Researcher: A tyrosine sits on a helix of our target, ribosomal protein bL9 from Bacteroidota, with hydrophobic and charged residues nearby.

The target sequence: MELILTQDVAKLGKEGEMVKVRAGYGRNFLIPQRLAVVASGSARKDFEEKIKQEGRREQKMLQEINKYVETLKSTMFKVGVKAGTSGKLFGTVTTHQLAASIKAQKNINIDRKKITIPEEVKTIGTYTANVDLHKDVSVTINFEVIAE

The starting minibinder: GFLSRRRREVIEEFDEEFERLLKEYSKNPSKEAFEKIIRLFLRYLREEKGMSEEEARRLIERYIKDLEGASQIEVLYVLIKFYRKVRKLLASQ

How do they meet?

Modeller: The binder's first and fourth helices lie against that target helix, around Met61, Ile65 and the tyrosine, Tyr68. Every structure and outcome here is computed, and none is measured. Each trial is compared with the reference, the best design so far.

Researcher: What about aspartate in place of Glu16, in the binder's first helix, with methionine in place of Tyr77, in its fourth?

Modeller: The modelled interaction gets weaker. Glu16 has no steady contact, while Tyr77 rests on the target's Ile65, His134 and Val137. Losing that broad ring may matter, but the variant's placement is too uncertain to say.

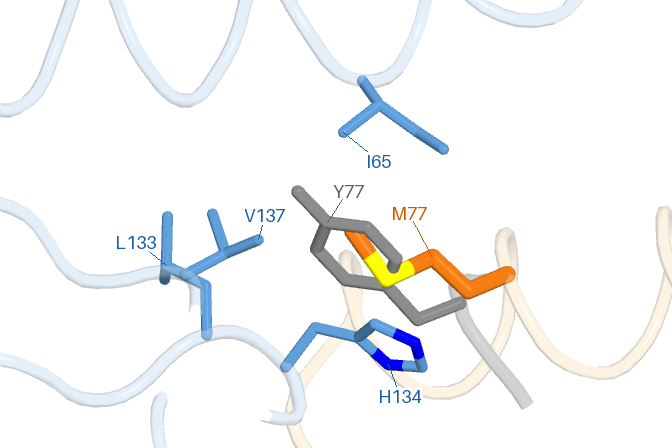
Methionine in place of Tyr77 near Ile65, Leu133, His134 and Val137, with the old side chain gray, the new orange and target residues blue. Only one of the repeated predictions is pictured each time, with dashes for its possible hydrogen bonds; the discussion ignores those that don't recur across predictions.

Researcher: And methionine in place of Tyr77 with glycine in place of Asp15, in the first helix?

Modeller: Predicted binding weakens. Met77 keeps the target's Ile65 and His134 but misses Val137. Gly15 trades a salt bridge to the target's Arg57 for a backbone hydrogen bond. The whole binder shifts too, so neither mutation can be singled out.

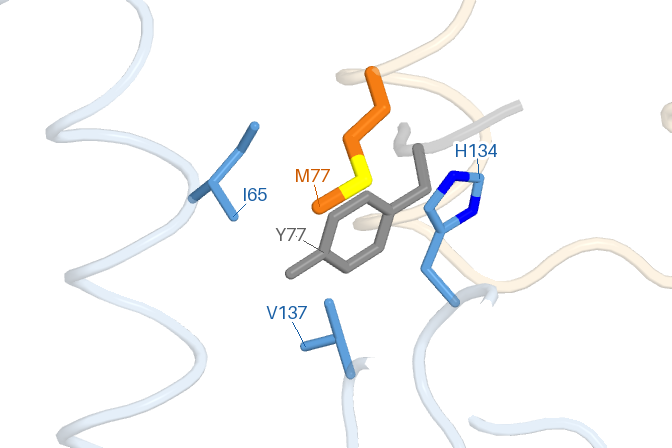
Methionine in place of Tyr77, with the target's Ile65, His134 and Val137.

Researcher: Leucine in place of Ser71, in the loop before the binder's fourth helix?

Modeller: The modelled interaction becomes far weaker. Ser71 lies against the target's Ile110, whereas the leucine variant has no reliable placement. Perhaps this loop needs something small and polar.

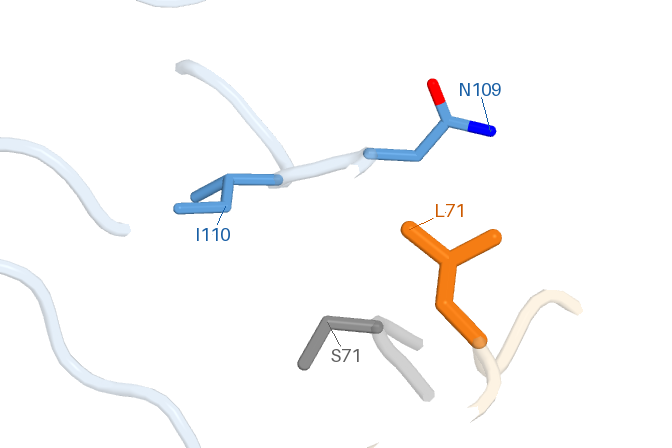
Leucine in place of Ser71, with the target's Asn109 and Ile110.

Researcher: Histidine in place of Arg7 and asparagine in place of Lys23, both in the first helix?

Modeller: That pair is much weaker in the prediction. Arg7 has no lasting contact, and Lys23 leans on the target's Glu64. Both mutations remove positive charge, but without a trustworthy bound structure the cause stays open.

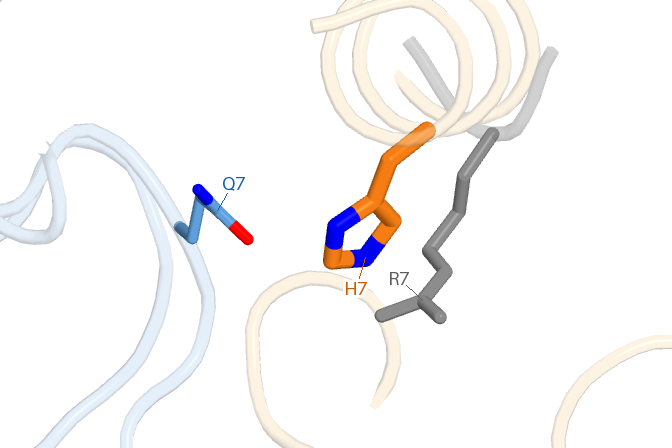
Histidine in place of Arg7, with the target's Gln7.

Researcher: In the same helix, leucine in place of Glu16 and tryptophan in place of Phe18?

Modeller: Computed binding falls sharply. Phe18 sits on the target's Met61, and the larger indole may not fit there. The variant never settles convincingly, though, and Leu16 could also be responsible.

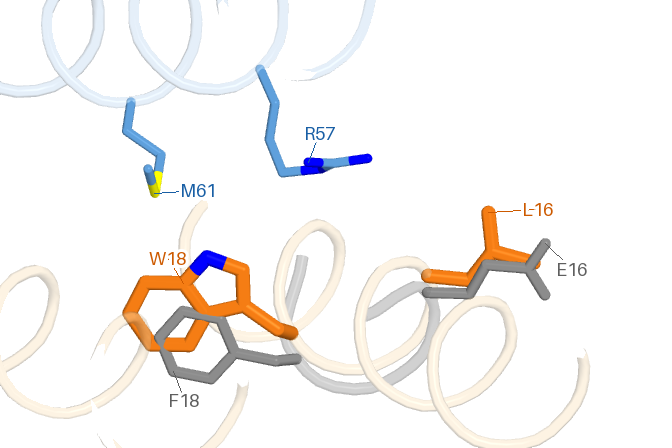
Tryptophan in place of Phe18 and leucine in place of Glu16, with the target's Arg57 and Met61.

Researcher: Glutamate in place of Gln72, early in the binder's fourth helix?

Modeller: The modelled interaction gets weaker. Gln72 hydrogen-bonds to the target's backbone at Asn107 and Asn109. Glutamate holds Asn109 and still touches the target's Tyr68, but loses Asn107 and packing on Ile108. Unlike glutamine, its side chain cannot donate a hydrogen bond, a plausible handicap beside backbone carbonyls.

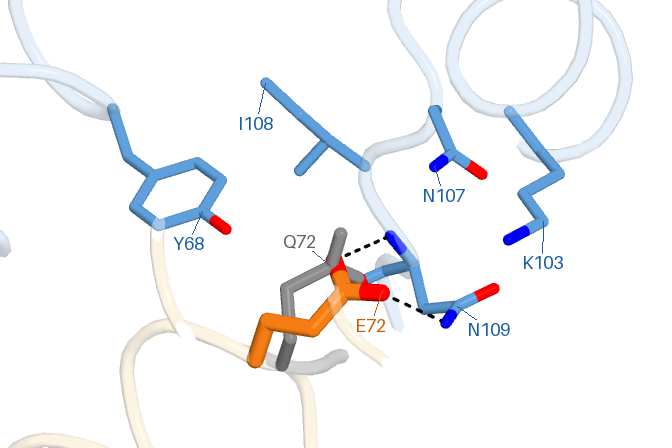
Glutamate in place of Gln72, with the target's Tyr68, Lys103 and Asn107 to Asn109.

Researcher: Serine in place of Gly1, at the binder's tip, and phenylalanine in place of Leu22, in its first helix?

Modeller: Together they strengthen the modelled interaction and become the reference. Leu22 touches only the target's Met61, while Phe22 extends to Glu64 and Ile65. Position 1 makes no steady contact either way, so the ring's wider coverage is the likelier cause, though it is not isolated.

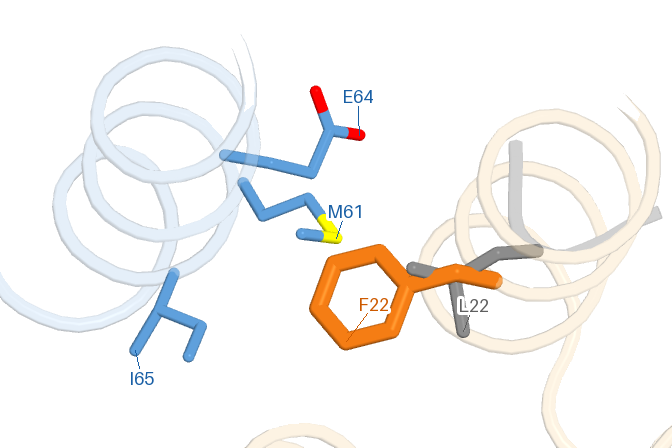
Phenylalanine in place of Leu22, with the target's Met61, Glu64 and Ile65.

Researcher: What does glycine in place of Asp15 do alone?

Modeller: Predicted binding gets stronger, and the mutation is kept. In this reference, Asp15 merely rests against the target's Arg57. Gly15 hydrogen-bonds to it through the backbone, and the binder's Glu12 gains a salt bridge to Arg57 and a hydrogen bond to the target's Gln53. Glycine usually destabilizes helices, but here it may make room for the arginine.

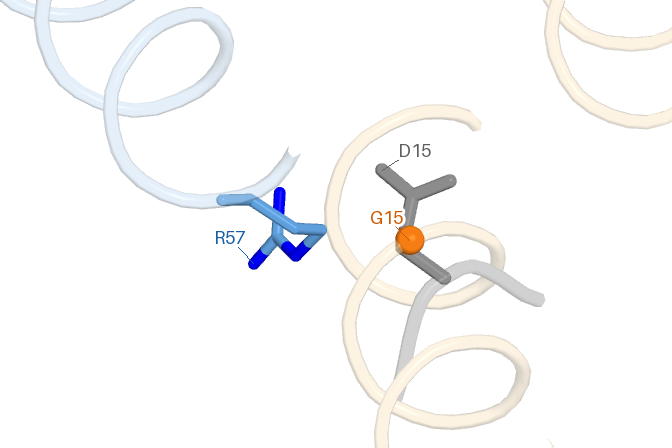
Glycine in place of Asp15, with the target's Arg57.

Researcher: And glutamate in place of Gln72 on this reference?

Modeller: Again the modelled interaction weakens. Glu72 stays on the target's Asn109, but glutamine's side-chain bond to that backbone goes, as does the bond from the binder's Ser71 to the target's Asp111. This loop seems to prefer a neutral amide.

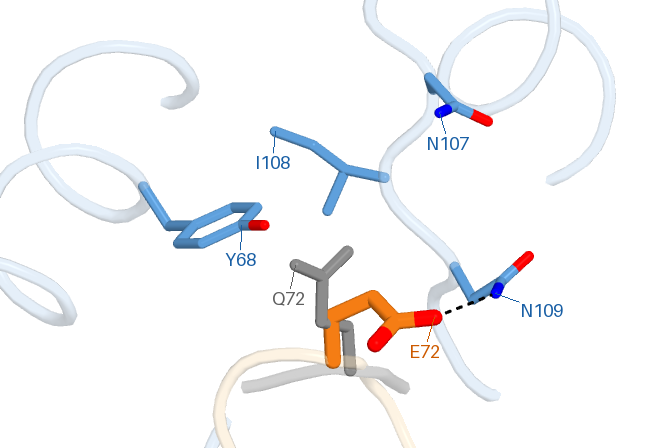
Glutamate in place of Gln72, with the target's Tyr68 and Asn107 to Asn109.

Researcher: Glutamate in place of Ile73 and isoleucine in place of Leu76, both in the fourth helix?

Modeller: The computed interaction is far weaker, with no dependable placement. Ile73 normally nestles among the target's Tyr68, Val69 and Leu133, and Leu76 meets Ile65 and Tyr68. Burying a charge there is probably costly, although Ile76 may contribute.

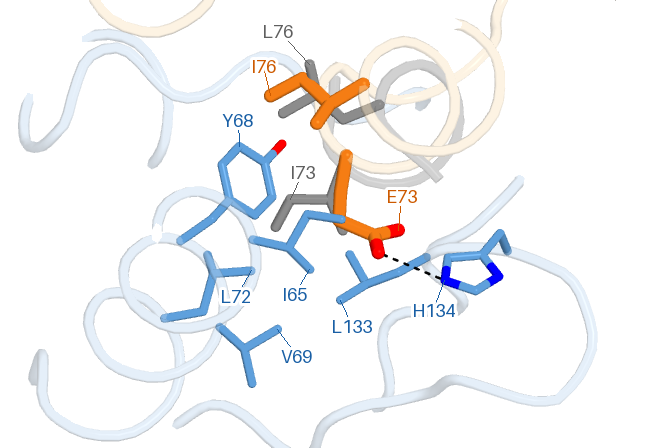
Glutamate in place of Ile73 and isoleucine in place of Leu76, with the target's Ile65, Tyr68, Val69, Leu72, Leu133 and His134.

Researcher: Methionine in place of Leu3, early in the first helix?

Modeller: The modelled interaction is essentially unchanged, so the reference stays. Leu3 has no steady partner, and methionine only grazes the target's Lys50.

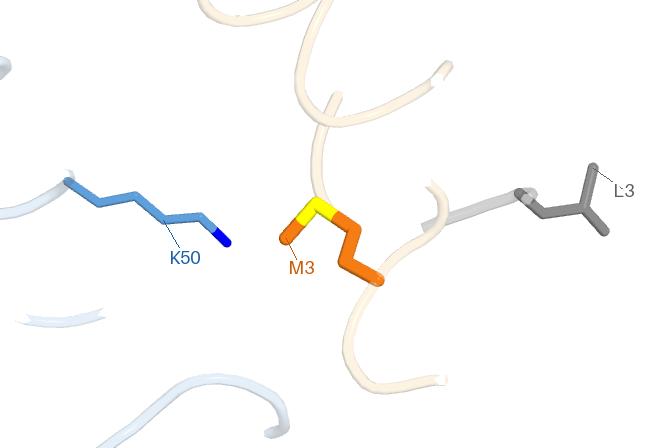
Methionine in place of Leu3 near the target's Lys50, with the old binder laid onto the new pose.

Researcher: Tryptophan in place of Ile73 and phenylalanine in place of Leu76?

Modeller: Predicted binding is much weaker. Both rings keep the old partners, and Trp73 adds the target's Ile65. Yet the binder's Phe22 and Ser26 lose packing on the target's Glu64 and Tyr68, respectively. The added bulk may wedge the first helix away.

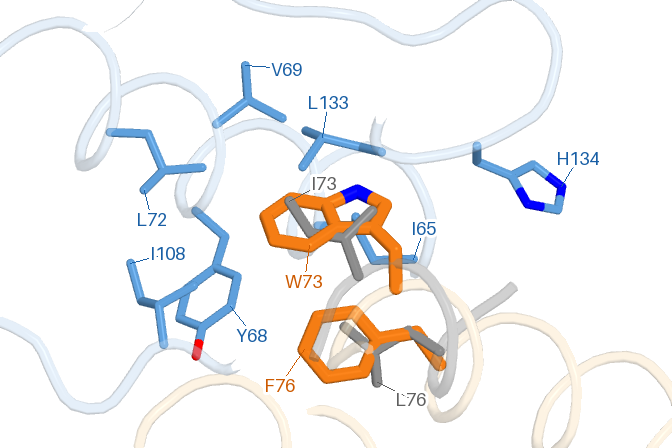
Tryptophan in place of Ile73 and phenylalanine in place of Leu76, with target residues including Ile65, Tyr68, Val69 and Leu133.

Researcher: Aspartate in place of Glu16 and alanine in place of Ser26, in the first helix?

Modeller: The modelled interaction gets stronger, and both enter the reference. Glu16 only brushes the target's Arg57, while Asp16 forms a salt bridge with it, as the binder's Glu12 loses its own. Ala26 gives up serine's hydrogen bond to the target's Glu64 but keeps its packing and the backbone bond to Tyr68. Alanine also suits helices, so either mutation could be helping.

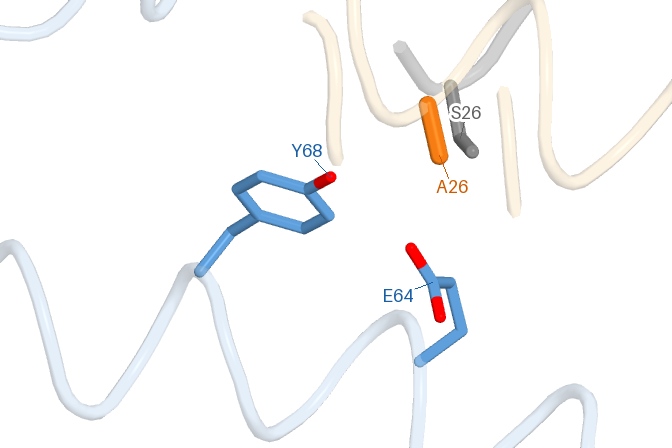
Alanine in place of Ser26, with the target's Glu64 and Tyr68.

Researcher: Phenylalanine in place of Leu76 by itself?

Modeller: Computed binding weakens greatly. Leu76 now touches only the target's Ile65, and the ring adds Tyr68. However, the binder's Phe22 and Ala26 lose the target's Glu64, and Ala26 loses its bond to Tyr68. Bulk here alone seems enough to disturb the neighbouring helix.

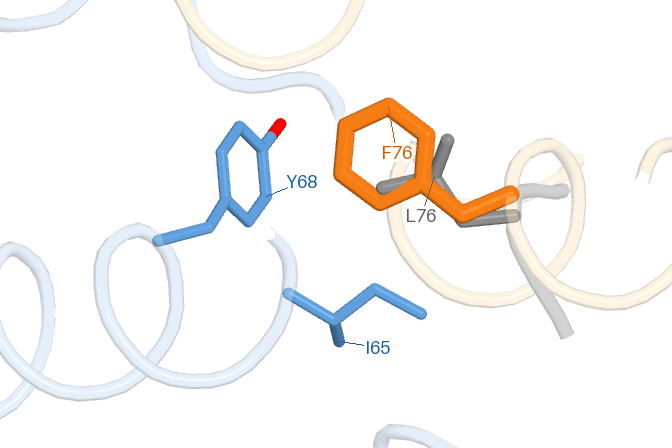
Phenylalanine in place of Leu76, with the target's Ile65 and Tyr68.

Researcher: Methionine in place of Tyr77 and leucine in place of Ile80, in the fourth helix?

Modeller: The prediction is a weaker interaction. Leu80 keeps the target's Met61 and adds Leu62, but Met77 again misses Val137. Every variant carrying Met77 loses ground, which suggests the ring matters, though that mutation never appears alone.

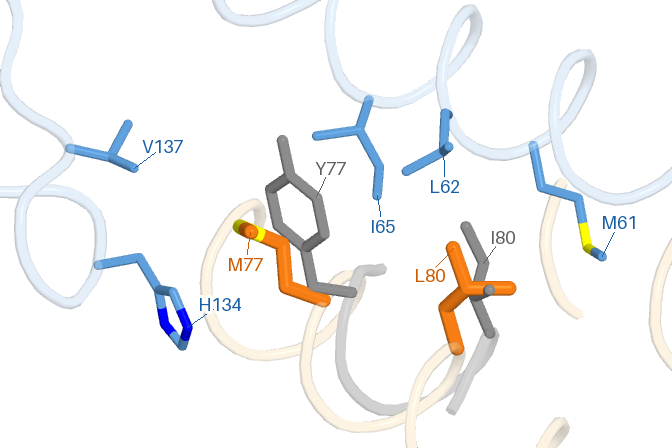
Methionine in place of Tyr77 and leucine in place of Ile80, with the target's Met61, Leu62, Ile65, His134 and Val137.

Researcher: Which design is best overall?

Modeller: The one carrying Ser1, Gly15, Asp16, Phe22 and Ala26. Its modelled interaction is far stronger than the starting design's, with a confidently predicted interface.

Its sequence: SFLSRRRREVIEEFGDEFERLFKEYAKNPSKEAFEKIIRLFLRYLREEKGMSEEEARRLIERYIKDLEGASQIEVLYVLIKFYRKVRKLLASQ

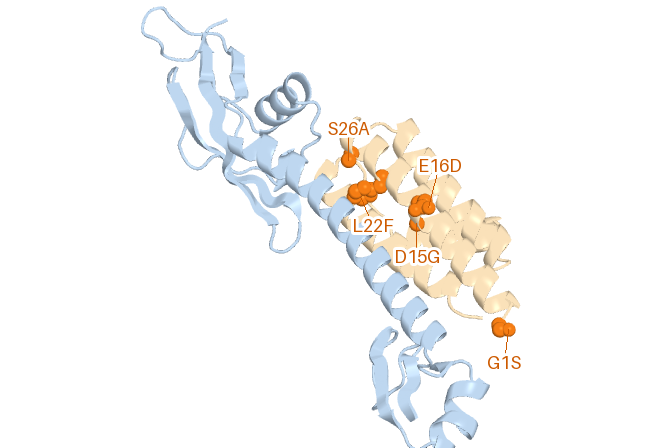
The final complex, target pale blue and binder pale orange, with side chains that differ from the start as orange spheres.

Researcher: So what does this target want from a binder?

Modeller: The predictions favor a fitted hydrophobic centre on the target's Met61, Ile65 and Tyr68, with rings at binder positions 18, 22 and 77, aliphatic side chains at 73, 76 and 80, and a small residue at 26. Around it, they favor glycine at 15 and nearby acids for the target's Arg57, the binder's Arg84 and Arg87 opposite Glu58 and Glu54, and Ser71 and Gln72 along the target's loop. They disfavor leucine at 71, glutamate at 72, phenylalanine at 76 and, less certainly, charge at 73 or methionine at 77.